# A nanobody against the ribonuclease P protein

A histidine on a helix, flanked by phenylalanine and leucine side chains, offers a binder both a ring to pack against and nitrogens for hydrogen bonding. It belongs to the target, the protein component of ribonuclease P from Spirochaetes bacterium DG_61. Nothing here has been made or assayed: the structures and binding effects are all computed.

Target sequence: MHGKKGEIFSRKERIGKQEDIKRLFERGSRYHSKQYTLILLENDLDRLRLAVSMRRKIGGSAVRNYEKRVCREFFRREQGRFGKGFDVLIIVKERTDNFHSSYAALRGLFNRGFHSYLTVHET

Starting nanobody (VHH): QVQLVESGGGLVQAGGTLKLSCAASGSTDNIYLMAWYRQAPGKQRELVASIISGGSTDYADSVKGRFTISKDNAENTLYLRMNSLKPEDTAVYYCKALSRAGGRSDAYWGQGTQVTVSS

Numbering runs sequentially along each chain, without an antibody scheme. The nanobody's CDR2 meets that histidine, H115, while CDR1 lies against the target's L118 and CDR3 reaches its E42 and E122. Each step makes one or more swaps in the incumbent, the best design so far.

## Step 1: D58->Y

In the binder's CDR2, D58 rests against the target's H115. Introducing D58->Y leaves predicted affinity about unchanged, and the incumbent stays. The tyrosine keeps H115 and adds the target's R112, but framework L47 loses touch with the target's T119. Gain and loss may cancel.

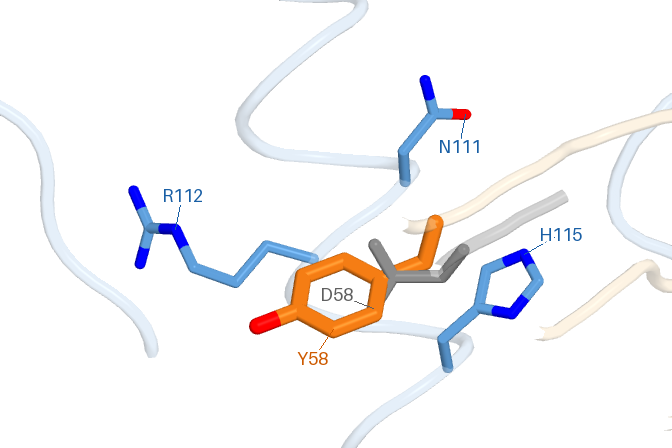
D58->Y beside N111, R112 and H115, with the old side chain gray, the new one orange and target residues blue. Only one of the repeated predictions is pictured each time, with dashes for its possible hydrogen bonds; the text counts only contacts that most of the models share.

## Step 2: I52->T

I52, also in CDR2, packs against the target's F82, H115 and L118. Upon I52->T, the complex is predicted to form far less readily. No reliable binding pose emerges. Threonine is branched like isoleucine but smaller and polar, so it probably suits this largely hydrophobic patch poorly.

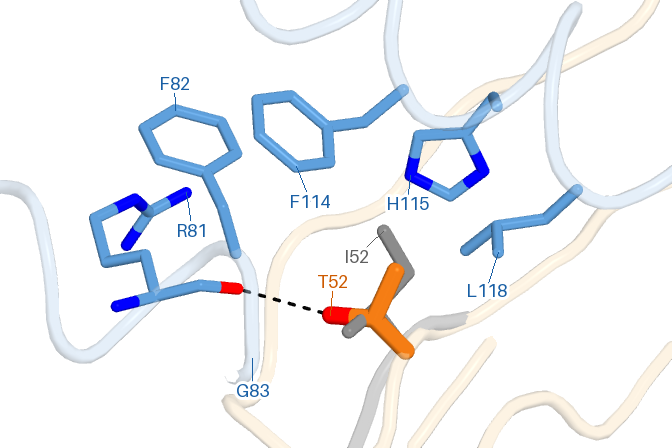
I52->T with the target's F82, F114, H115 and L118.

## Step 3: G54->A

G54 of CDR2 only grazes the target's G80 and R81. The computed reading of G54->A is a loss in affinity. The new methyl touches R81 and the binder's S105 reaches the target's E122, but I52 loses F82 and L47 loses T119. Even a small side chain here may shift the loop's seating.

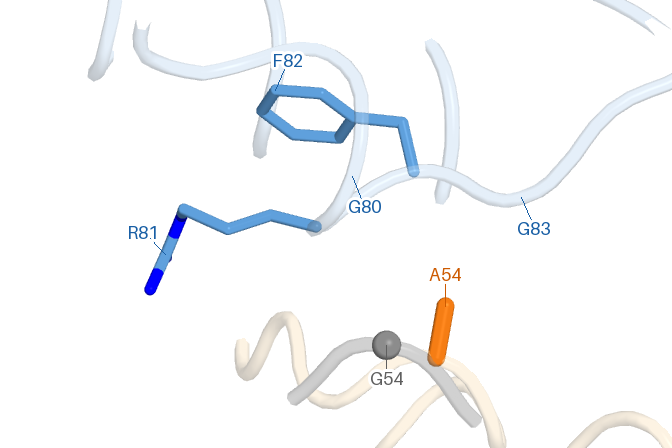
G54->A beside the target's G80, R81, F82 and G83.

## Step 4: G54->Y

The same glycine, at the fringe of the target's G80 and R81, now becomes aromatic. Introducing G54->Y sharply lowers predicted affinity, and the model cannot place the binder with confidence. Together with the alanine result, this suggests that the loop needs glycine's small size or backbone freedom.

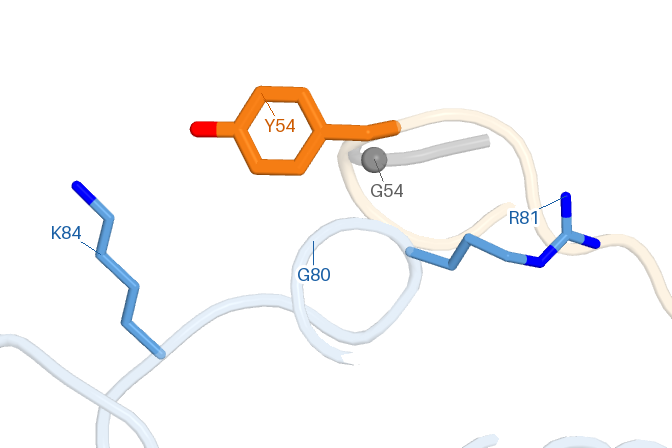
G54->Y with the target's G80, R81 and K84.

## Step 5: R100->H

In CDR3, R100 forms a salt bridge with E42 on a target strand. Upon R100->H, the modelled complex forms much less readily, with no dependable pose. Histidine is shorter and mostly neutral, so it probably cannot sustain the ion pair.

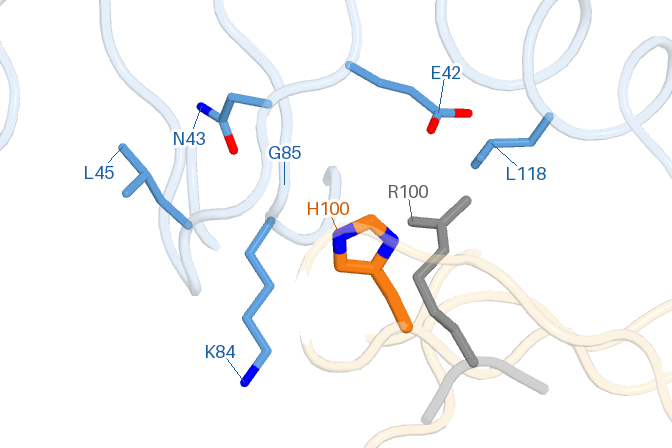
R100->H with the target's E42, K84 and G85.

## Step 6: S56->N

S56 of CDR2 packs against the target's R81 and F82 and hydrogen-bonds to N111 and H115. For S56->N, the prediction is a large loss in affinity. The binding mode becomes uncertain. An amide may disturb this close network, though no contacts are available to confirm it.

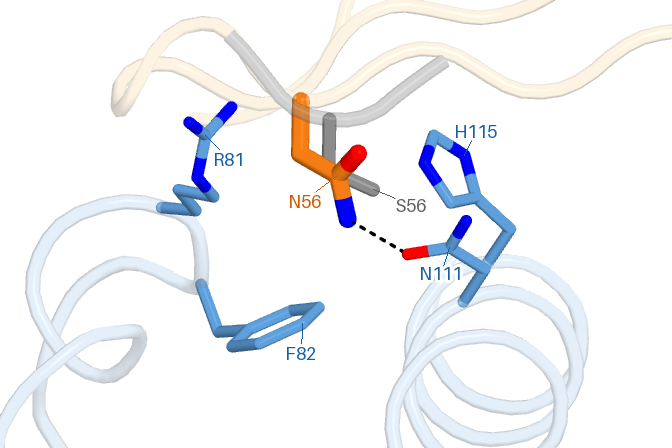
S56->N among the target's R81, F82, N111 and H115.

## Step 7: I52->V and R100->K

The binder's I52 lies on the target's F82, H115 and L118, and its R100 pairs with E42. Introducing I52->V with R100->K greatly reduces predicted affinity and leaves no trustworthy pose. Valine keeps the hydrophobicity but loses a carbon, while lysine keeps the charge but lacks the broad guanidinium group. Either swap could be responsible.

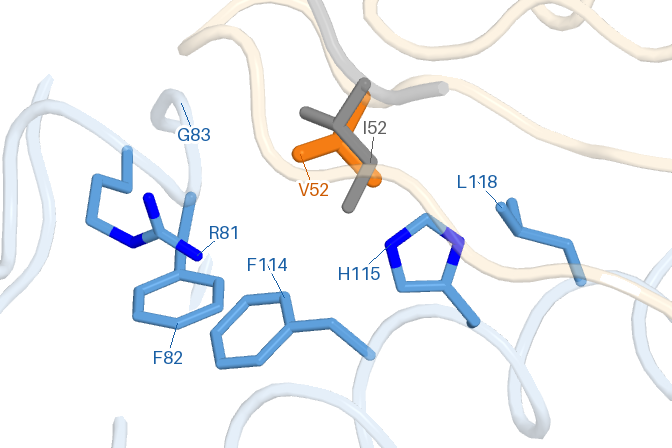
I52->V with the target's F82, F114, H115 and L118.

## Step 8: S105->H

S105 in CDR3 has no steady contact with the target. Upon S105->H, the complex is predicted to form more readily, and this variant becomes the incumbent.

The histidine hydrogen-bonds to the target's E42, packs against H121 and bonds to its backbone. Its own main chain bonds to the target's T123. The binder's R100 also gains contacts with F86 and the K84 backbone. A longer polar side chain apparently reaches partners that serine cannot.

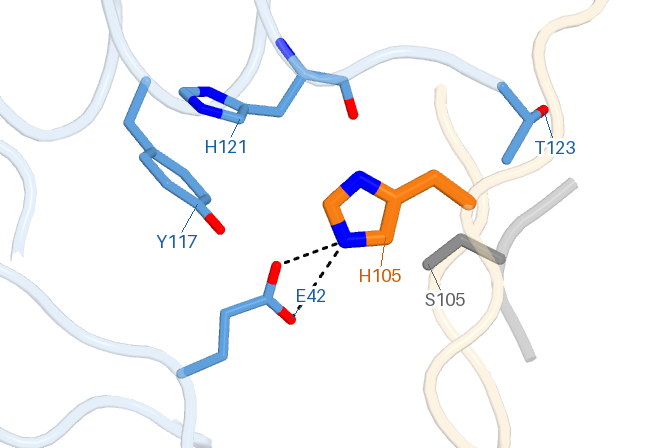
S105->H with the target's E42, Y117, H121 and T123.

## Step 9: S50->Q and R100->Q

S50 of CDR2 hydrogen-bonds to the target's H115, while R100 engages E42, F86 and the K84 backbone. The computed verdict on S50->Q with R100->Q is much weaker binding. No convincing pose is found. Glutamine removes the charge at position 100 and may crowd H115 from position 50, but the effects cannot be separated.

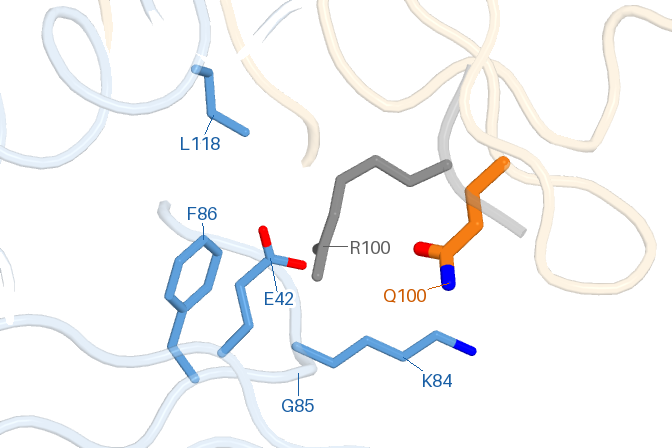
R100->Q, laid onto the earlier design's pose, with the target's E42, K84 and F86.

## Step 10: S56->D

The binder's S56 retains its contacts with the target's R81, F82, N111 and H115, now including a main-chain hydrogen bond with R81. Introducing S56->D into this incumbent steeply decreases predicted affinity. The model settles on no credible pose, so the contacts offer no explanation.

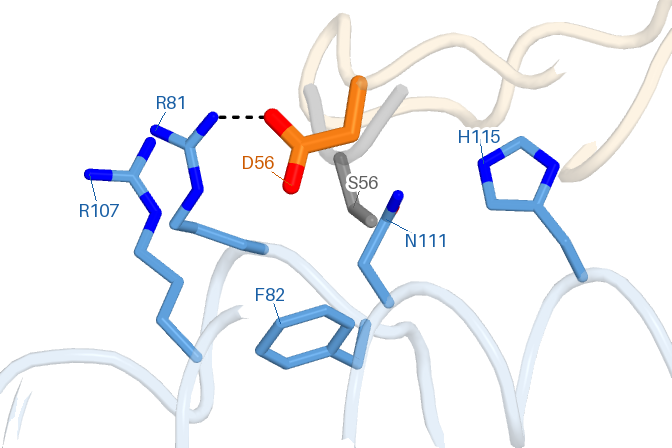
S56->D with the target's R81, F82, N111 and H115.

## Step 11: Y32->R

Y32 in CDR1 packs against the target's L118 and hydrogen-bonds to the backbone of F82 and K84. Upon Y32->R, the modelled complex forms more readily, and the swap joins H105 in the incumbent.

Arginine keeps only the K84 backbone bond. In CDR3, R100 trades its K84 and F86 contacts for a salt bridge with the target's D44, while H105 packs against E42 and loses its bond to the H121 backbone. The benefit may be indirect, arising from CDR3's closer engagement with these acidic residues.

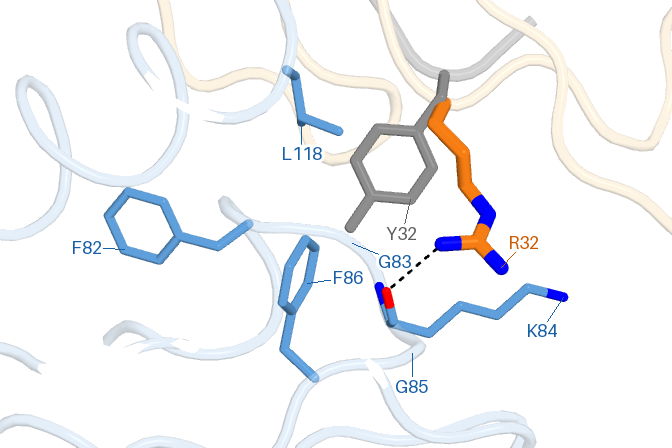
Y32->R with the target's F82, K84, F86 and L118.

## Step 12: I52->S and G54->D

The binder's I52 now touches the target's F114 as well as F82, H115 and L118, while G54 skims G80, R81 and G83. For I52->S with G54->D, the expectation is a severe loss in affinity. The binder has no well-defined placement. Lost hydrophobic bulk and lost glycine both fit earlier results, so neither can take the blame alone.

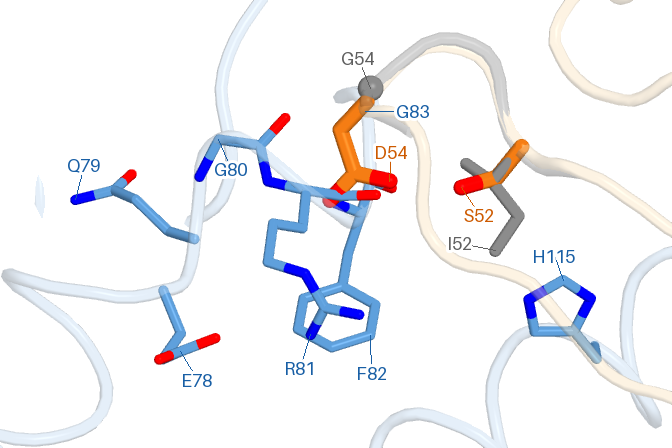
I52->S and G54->D, laid onto the earlier design's pose, with the target's G80, R81, F82 and H115.

## Step 13: S56->D and A107->V

The binder's S56 still contacts the target's R81, F82, N111 and H115, and A107 of CDR3 touches E122. Introducing S56->D with A107->V increases predicted affinity, and both swaps enter the incumbent.

Aspartate preserves serine's contacts and adds a salt bridge with R81. Valine stays against E122, which the binder's L98 releases. The ion pair is a plausible contributor, yet the same aspartate fared badly in step 10, without R32 or V107. Its effect seems to depend on context, and neither swap can be credited alone.

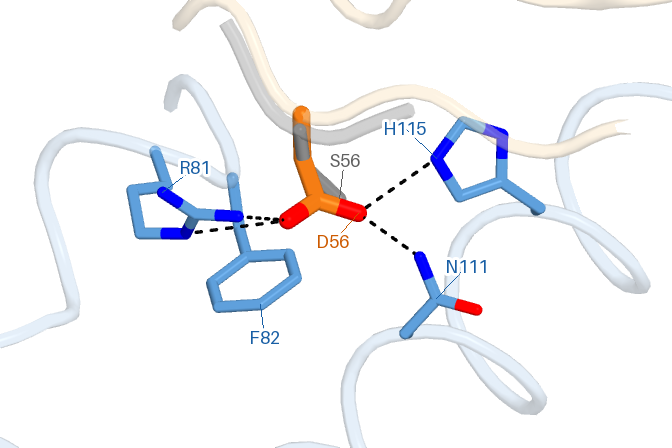
S56->D among the target's R81, F82, N111 and H115.

## Step 14: H105->N

The binder's H105 hydrogen-bonds to the target's E42 and packs against H121. Upon H105->N, the complex is predicted to form about as readily, so the incumbent keeps histidine. Asparagine retains the E42 bond but gives up H121. The binder's R32 exchanges its K84 bond for a salt bridge with E42 and packing on F86 and L118. The bond to E42 may matter more than the ring.

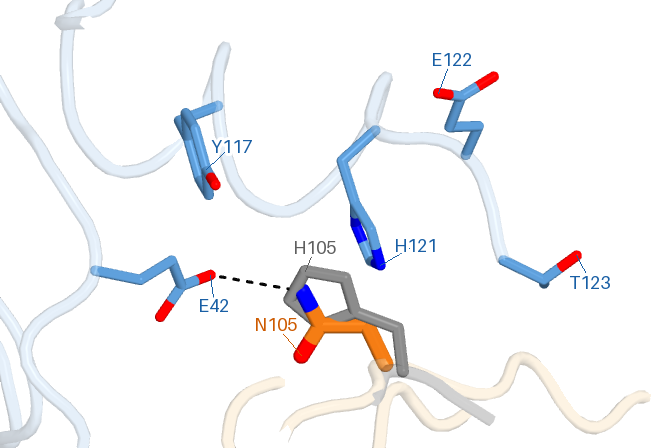
H105->N with the target's E42, Y117 and H121.

## Step 15: I52->Y and D58->N

The binder's I52 sits among the target's F82, F114, H115 and L118, and D58 also leans on H115. The computed reading of I52->Y with D58->N is a large drop in affinity, without a reliable pose. Since position 58 tolerates tyrosine, crowding at position 52 is the likelier cause, though this pair does not isolate it.

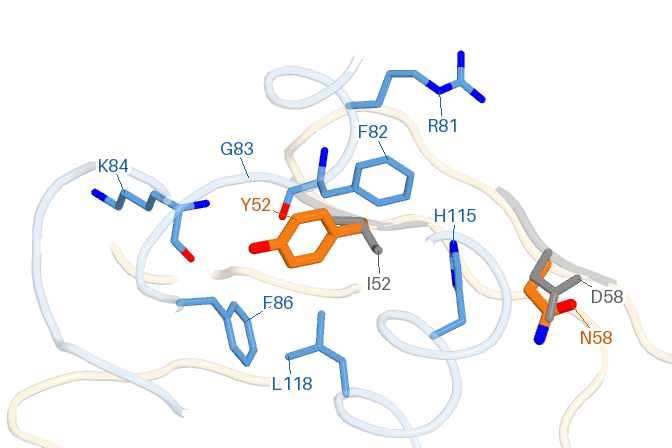
I52->Y and D58->N, laid onto the earlier design's pose, with the target's F82, H115 and L118.

## Step 16: S53->F and G103->E

S53 of CDR2 brushes the target's G83, and G103 of CDR3 brushes D44. Introducing S53->F with G103->E strongly decreases predicted affinity.

Phenylalanine merely grazes the target's G80, R81 and G83, while glutamate puts a negative charge beside D44. The binder's R100 gains a bond to the N43 backbone but loses its E42 salt bridge and packing. Charge repulsion is a plausible cause, although the phenylalanine may contribute.

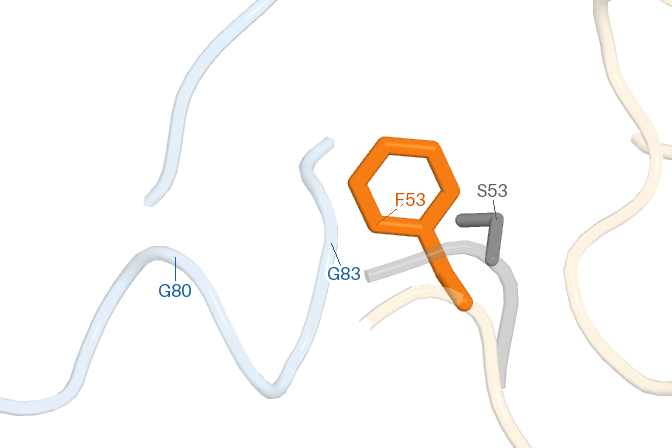
S53->F beside the target's G80 and G83.

## What the target asks of a binder

The best design is that of step 13, carrying Y32->R, S56->D, S105->H and A107->V. It is predicted to bind far better than the start, with a confidently modelled interface.

Final nanobody: QVQLVESGGGLVQAGGTLKLSCAASGSTDNIRLMAWYRQAPGKQRELVASIISGGDTDYADSVKGRFTISKDNAENTLYLRMNSLKPEDTAVYYCKALSRAGGRHDVYWGQGTQVTVSS

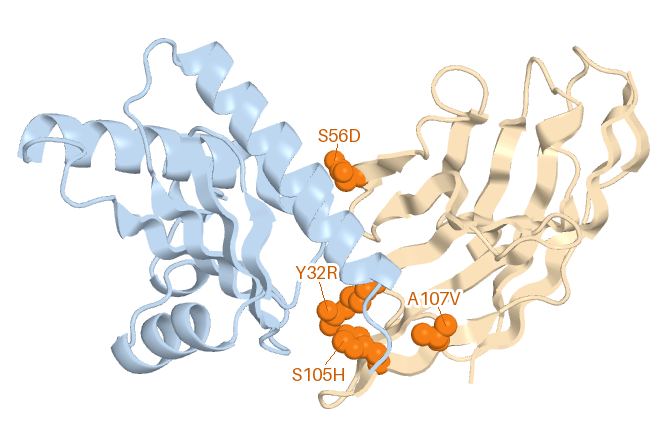
The final complex, with the target pale blue, the binder pale orange and side chains that differ from the start as orange spheres.

Around the target's H115, the predictions favor a closely fitted CDR2: isoleucine at 52 against F82, F114 and L118, glycine at 54, and serine retained at 50 for its hydrogen bond. Position 56 takes serine or, in the company of R32 and V107, an aspartate that pairs with the target's R81. Position 58 is more forgiving. The binder's L33, L47 and L98 cover the target's L118 and T119, though they are never varied.

At the target's acidic E42 and D44, the predictions favor arginine at binder position 100 and a hydrogen-bond donor, histidine or asparagine, at 105. They also prefer arginine to tyrosine at 32. They argue against replacing I52 or R100, adding a side chain at 54, placing asparagine at 56 and, more tentatively, bringing negative charge near the target's D44.